# Nanobody substitutions against a glutamyl-tRNA reductase dimerisation domain

Our target was the tetrapyrrole biosynthesis glutamyl-tRNA reductase dimerisation domain-containing protein from the TACK group.

Target sequence: MLIIQCISVQQTLLKEIEESRTWIDREKEETTYKRDLQKRIELINWVLENMKNPDIQPCPLIESKMNEIIDKINQTDSILKADKLHSELRILDWILYQVCINEK

Starting nanobody, numbered sequentially along the chain: QVQLQESGGGLVQAGGSLRLSCAASGSTRGLPFAGWYRQAPGKEREFVAAIYVNGLTSYADSVKGRFTISRDNAKNTVYLQMNSLKPEDTAVYYCAVENPGGGFRDYWGQGTQVTVSS

Modelled complex:
Amino acid sequence: MLIIQCISVQQTLLKEIEESRTWIDREKEETTYKRDLQKRIELINWVLENMKNPDIQPCPLIESKMNEIIDKINQTDSILKADKLHSELRILDWILYQVCINEK
Amino acid sequence: QVQLQESGGGLVQAGGSLRLSCAASGSTRGLPFAGWYRQAPGKEREFVAAIYVNGLTSYADSVKGRFTISRDNAKNTVYLQMNSLKPEDTAVYYCAVENPGGGFRDYWGQGTQVTVSS
């Protein structure tokens, strides 16, 4: 069960990348939707790459990144920059759920 | 598959308090993201508050120190405690939760009206 759950998490993350690429290809204009899809791929790949390193604990890694983004949100006056950071925070929260909460 | 039921809105005088509730049904256990948004007439929907799967919270600058988001995982319910209400807080308040299956599809409530009179 644990081995199957680990494979299932990786497959879920890779499927999300594939779906995001499909929607990016359909989006003709540079929109916030396209920006968010590109960031989703970037952050999922970042997690997957770090998970190849057995010395890295993925859940603390993801949580540390989320705390960093919260600090940046608290320090910025820009509505547009804060919107981008909130989107990134939402993406990381979903990854944390998949890797750390759902899998358990 | 997730259904959201908002409640707790109403009419209140400036300086007053309201507590909004958003009960989620159809979810198994826990939600990755839950948030509150609001929309005043003629304005775009804006972010109010969020609570993340690990318990972190985030607030719009306009409500910091006055509003508190919380969650009861046993009841699958998200709350927004609104204190020191101002006429500028008048809006329809919506809860949203993230689809655990991904795909960037949020589930949204129907909204609850909050009216703050001066």

Every structure and outcome you will see was computed, by comparing predicted interfaces, and none was measured.

## Trial 1: Y52F and S58L

We begin in the nanobody's CDR2, where Y52 lay against target L89, R90 and D93, and S58 grazed H86. Predicted affinity increased greatly, and this design became our template. F52 traded target R90 for M66, while L58 reached I73 and H86. Both substitutions remove a hydroxyl beside largely nonpolar helical surface, which probably helped, though this trial cannot divide the credit.

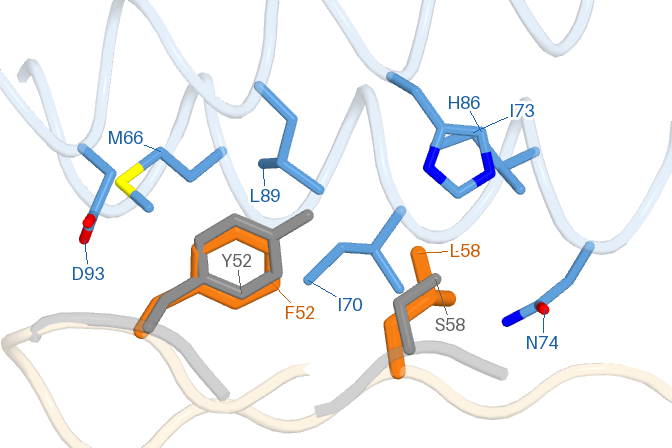
Y52F and S58L near target M66, I73, H86 and L89, with old side chains gray, new ones orange and target residues blue. The close-ups each come from a single predicted structure, whose polar contacts are dashed; the discussion ignores those that don't recur across predictions.

## Trial 2: L58A

Now take L58 alone, resting on target I73 and H86. With alanine, the design ranked far lower, so leucine stayed. A58 made no lasting contact; a methyl group was presumably too short to cover this patch.

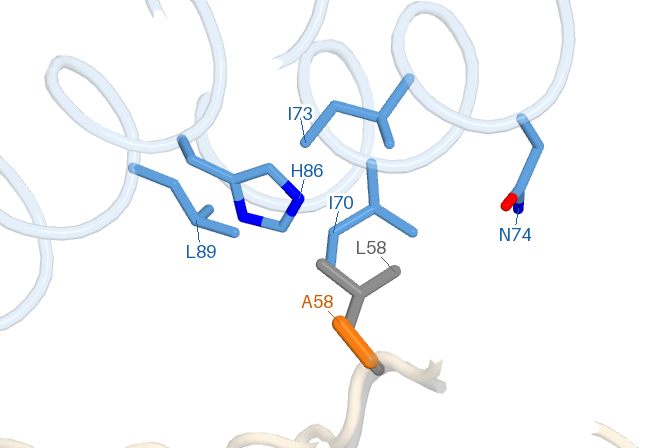
L58A beside target I73, H86 and L89.

## Trial 3: F33K and N99R

In CDR1, F33 leaned on target R90 and hydrogen-bonded to D93 through its backbone; CDR3's N99 skimmed W94. The pair was predicted to destabilize the complex severely. K33 put positive charge beside R90, a plausible penalty, and lost the D93 bond. R99 found no stable partner, and the nanobody's P100 lost its backbone bonds.

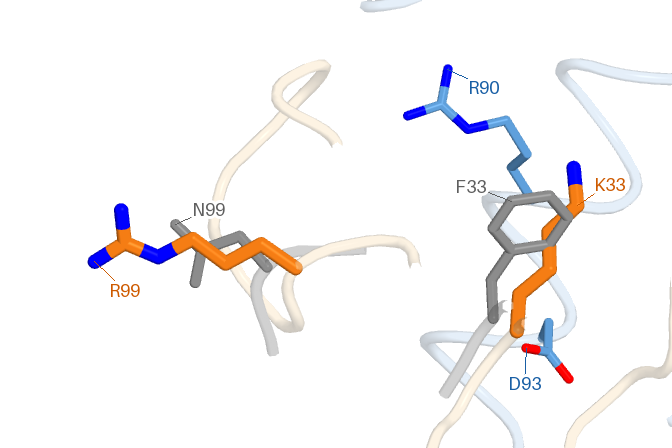
F33K and N99R with target R90 and D93.

## Trial 4: L56H and G103E

CDR2's L56 touched target I70, and the backbone of CDR3's G103 bonded to E16. This variant was predicted to bind much more weakly. H56 kept I70 and added a hydrogen bond to N67, but E103 lost the E16 bond. An acid near an acid may have hurt, although neither substitution was tested alone.

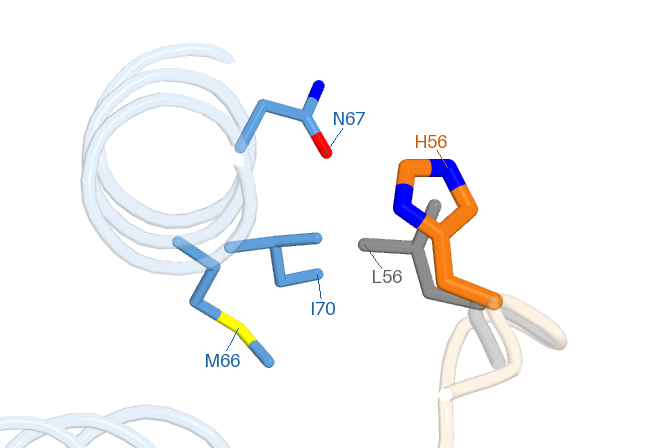
L56H beside target M66, N67 and I70.

## Trial 5: F33L and T57R

Here F33 again started against target R90 and D93, while CDR2's T57 brushed I70. The combination was computed to be strongly unfavorable. Yet L33 preserved both contacts and R57 made no persistent ones, so the contacts offer little explanation.

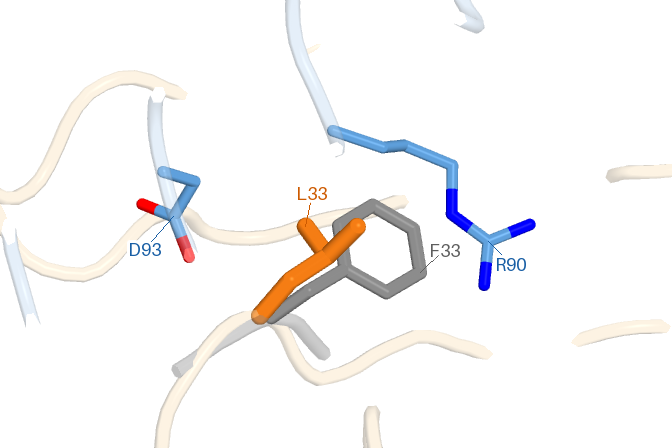
F33L with target R90 and D93.

## Trial 6: G30F and L58F

CDR1's G30 scarcely met target Y97, and L58 covered I73 and H86. Predicted affinity decreased sharply. F30 reached Y97 and I101, while F58 exchanged I73 for L89. The nanobody's F33, F47 and F52 all lost contacts, suggesting that one or both rings disturbed the surrounding fit.

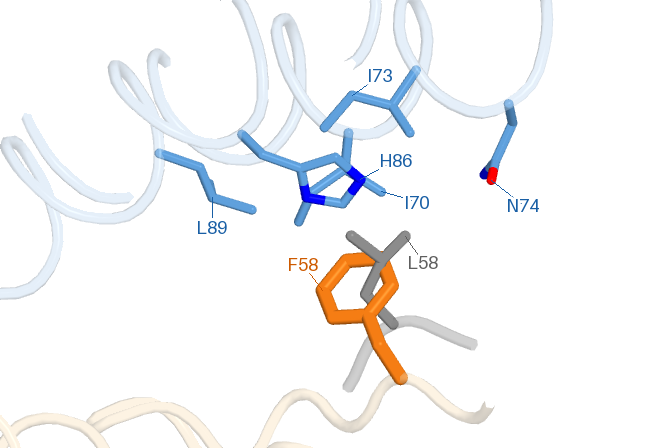
L58F among target I73, H86 and L89.

## Trial 7: N99V

The nanobody's N99 had only a glancing contact with target W94. Valine left the ranking essentially unchanged, and we kept the template. V99 engaged nothing consistently, and the backbone bonds from nearby P100 and G103 disappeared, so those were apparently dispensable here.

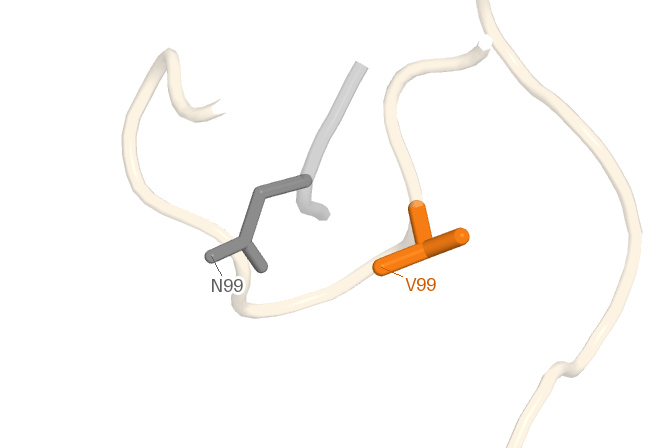
N99V, with the old binder overlaid on the new pose and no target residue near enough to draw.

## Trial 8: F33L

Consider this substitution by itself, where F33 met target R90 and D93. It ranked lower. L33 still touched both, but the nanobody's E98 lost its salt bridge to R90. A flat aromatic ring may suit arginine better than leucine does. The larger drop in trial 5 suggests that T57R added a cost there.

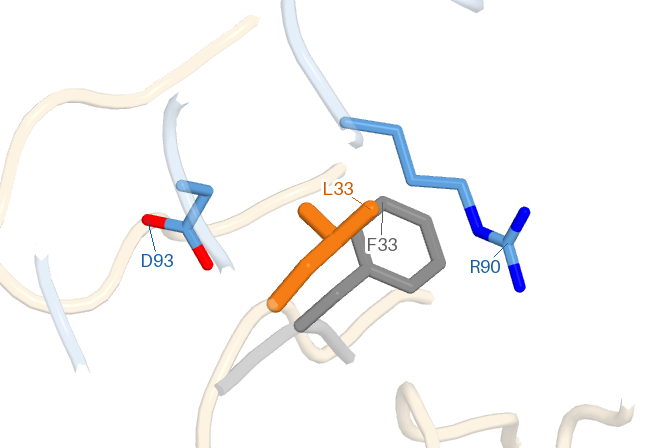
F33L alone, beside target R90 and D93.

## Trial 9: R29S

CDR1's R29 lay along target Y97 and made a backbone hydrogen bond to it. With serine, predicted affinity held about level, and the template stood. S29 hardly reached Y97, so the arginine's contacts probably contributed little.

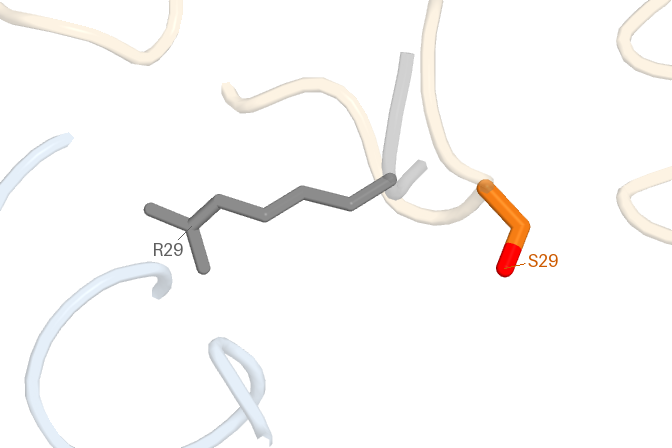
R29S, with the old binder superposed on the new pose and no target residue within drawing range.

## Trial 10: V53W and L58W

CDR2's V53 sat among target D93, L96, Y97 and I101, while L58 met I73 and H86. The tryptophans ranked about even with the template and were not kept. W53 extended to C100 and K104, and W58 added L89, but the nanobody's F33, F47 and F52 lost contacts. Gains and losses may have cancelled. Notice that W58, unlike A58 or F58, retained I73.

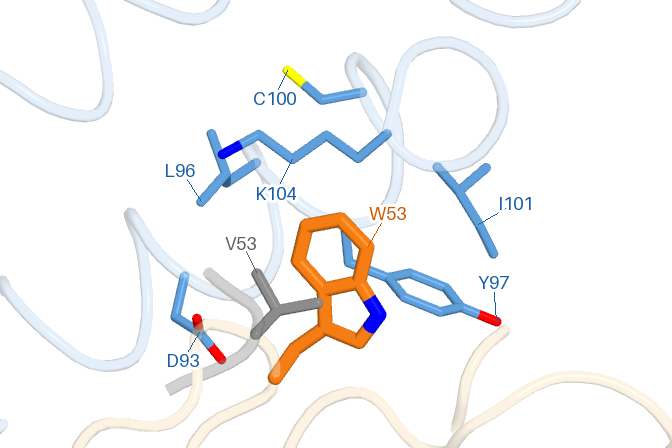
V53W among target D93, L96, Y97, C100, I101 and K104.

## Trial 11: F104W

CDR3's F104 rested against target D36, R40 and I91. Tryptophan was computed to be neutral, so phenylalanine remained. W104 hydrogen-bonded to E16 and lay against L37 and R40, apparently swapping one adequate fit for another.

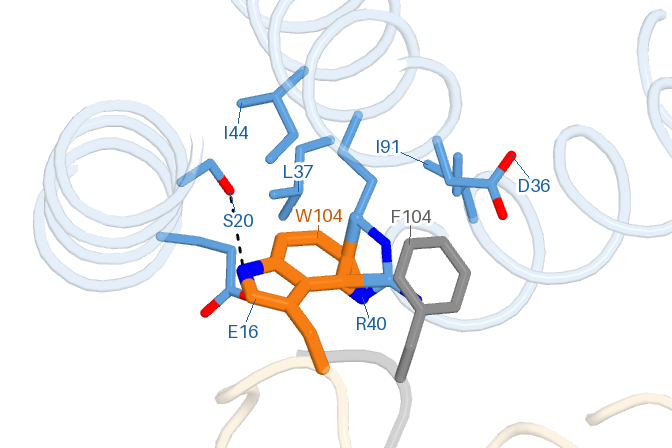
F104W near target E16, D36, L37, R40 and I91.

## Trial 12: E98R

CDR3's E98 formed salt bridges with target R40 and R90, touched W94 and sat near the like-charged D93. Reversing its charge made no appreciable difference to predicted affinity, and the template stayed. R98 lay against R90 and W94 and bonded to R90's backbone, perhaps offsetting the lost bridges and new repulsion.

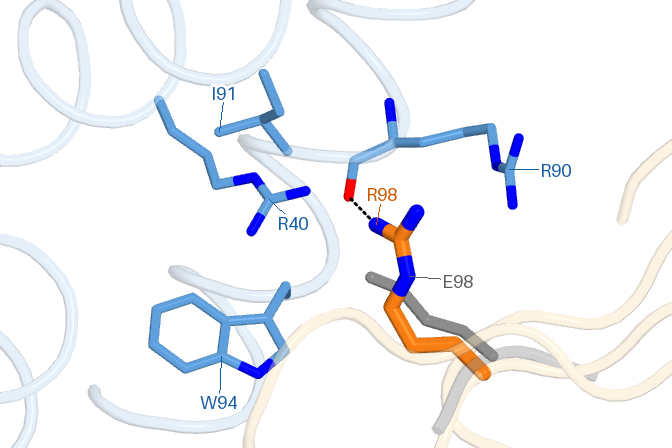
E98R with target R40, R90, I91 and W94.

## Trial 13: N54D and P100V

CDR2's N54 hydrogen-bonded to target E63 and touched L96. P100 met Y97, with backbone bonds to W94 and Q98. Together, the substitutions were computed to be highly unfavorable. D54 placed negative charge near E63 and D93, while V100 kept only Y97. Repulsion is a likely contributor, but we cannot separate the two effects.

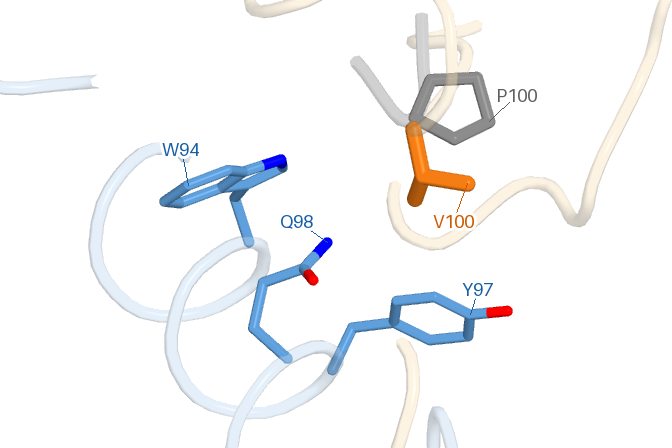
P100V beside target W94, Y97 and Q98.

## Trial 14: R29M and F104L

Recall that R29 met target Y97, and F104 met D36, R40 and I91. This pair ranked alongside the template without replacing it. M29 only brushed Y97, while L104 settled against Y33, D36, L37 and R40. Position 104 seemed not to need an aromatic ring.

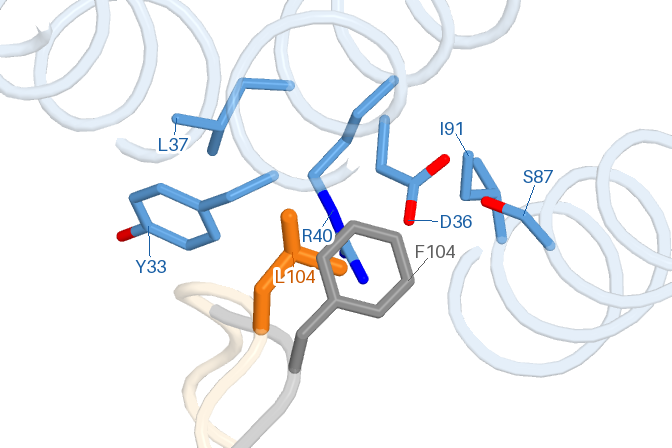
F104L among target Y33, D36, L37 and R40.

## Trial 15: P32I

In CDR1, P32 touched target Y97. Isoleucine was predicted to stabilize the complex, giving us a new template. I32 contacted both W94 and Y97, and the nanobody's F104 also reached W94. Better hydrophobic coverage of these rings probably outweighed the backbone bonds that CDR3 lost.

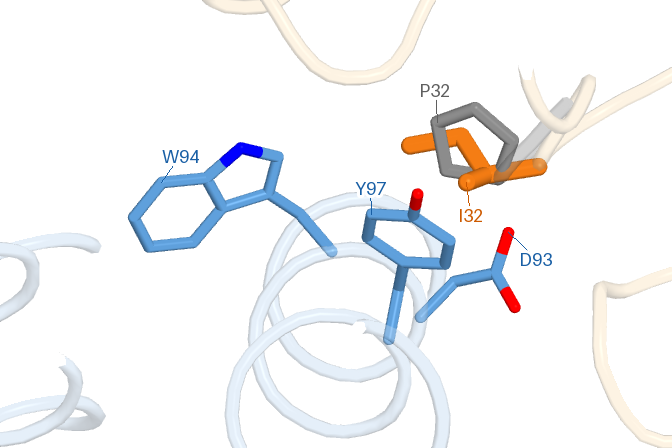
P32I with target D93, W94 and Y97.

## Trial 16: I32R and F33L

I32 now spanned target W94 and Y97, with F33 against R90. The variant was predicted to bind far more weakly and was dropped. R32 retained only Y97, and L33 had no sustained contact. F33L had already been costly alone, and losing nonpolar coverage of W94 may have compounded that.

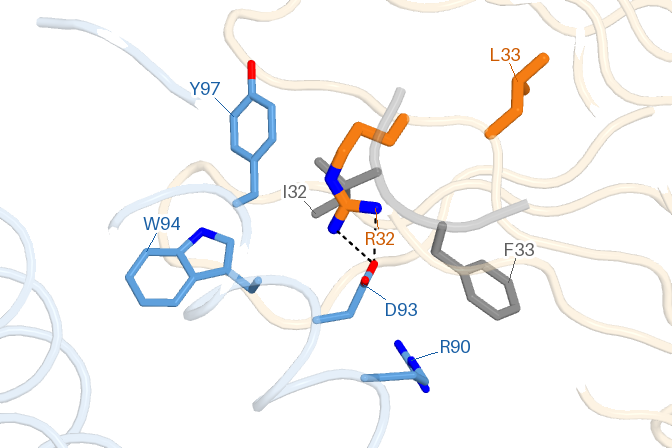
I32R and F33L near target R90, D93, W94 and Y97.

## Trial 17: P100A

In this template, P100 touched target Y97 and made a backbone bond to W94. Predicted affinity increased with alanine, which we kept. A100 made the same contacts, so they do not explain the gain; releasing proline's backbone constraint is one possibility.

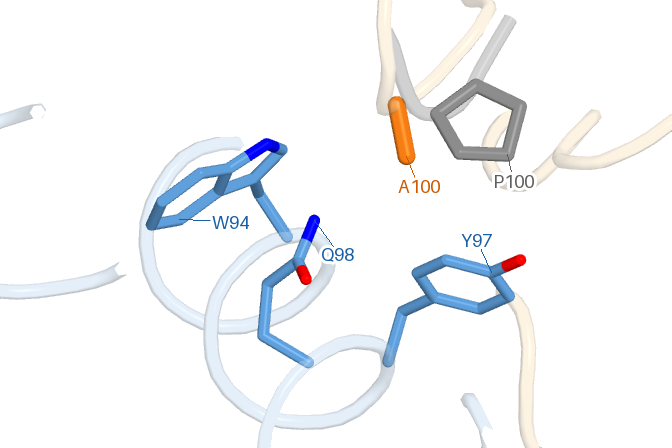
P100A beside target W94, Y97 and Q98.

## What this target wants

The best design carried P32I, Y52F, S58L and P100A, and ranked far higher than the start, with a confidently predicted interface.

Final sequence: QVQLQESGGGLVQAGGSLRLSCAASGSTRGLIFAGWYRQAPGKEREFVAAIFVNGLTLYADSVKGRFTISRDNAKNTVYLQMNSLKPEDTAVYYCAVENAGGGFRDYWGQGTQVTVSS

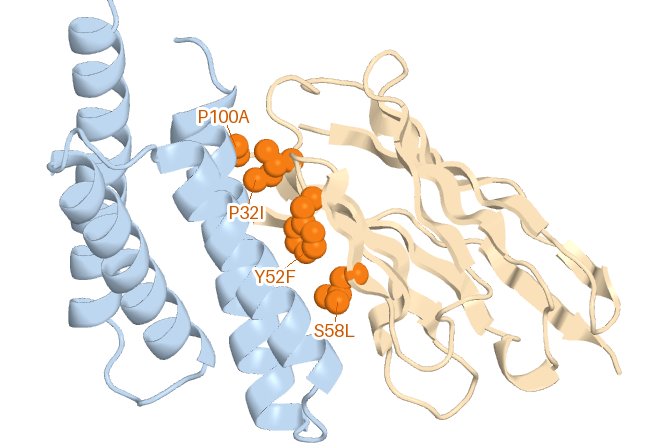
The final complex, with the target pale blue, the nanobody pale orange and the changed side chains as orange spheres.

So what do the predictions favor? Chiefly, well-fitted nonpolar side chains against the target's helices: leucine at nanobody position 58 over I73 and H86, isoleucine at 32 over W94 and Y97, and phenylalanine at 33 against R90. Alanine is preferred to proline at 100. Phenylalanine at 52, against M66 and L89, belongs to the favored set, though it was never tested alone.

Around that core, the modelled interface keeps V53's backbone bond to target D93, N54's hydrogen bond to E63 and D106's salt bridge to R90. Nanobody positions 29, 98, 99 and 104 tolerated some substitutions without a predicted gain.

The predictions argue against shrinking 58 to alanine or replacing the ring at 33. More tentatively, since the evidence came from pairs, they disfavor positive charge at 32 or 33 and acids at 54 or 103, near target E63, D93 and E16. Extra bulk alone brought no predicted benefit, so favor side chains that fill a patch while preserving their neighbors' contacts.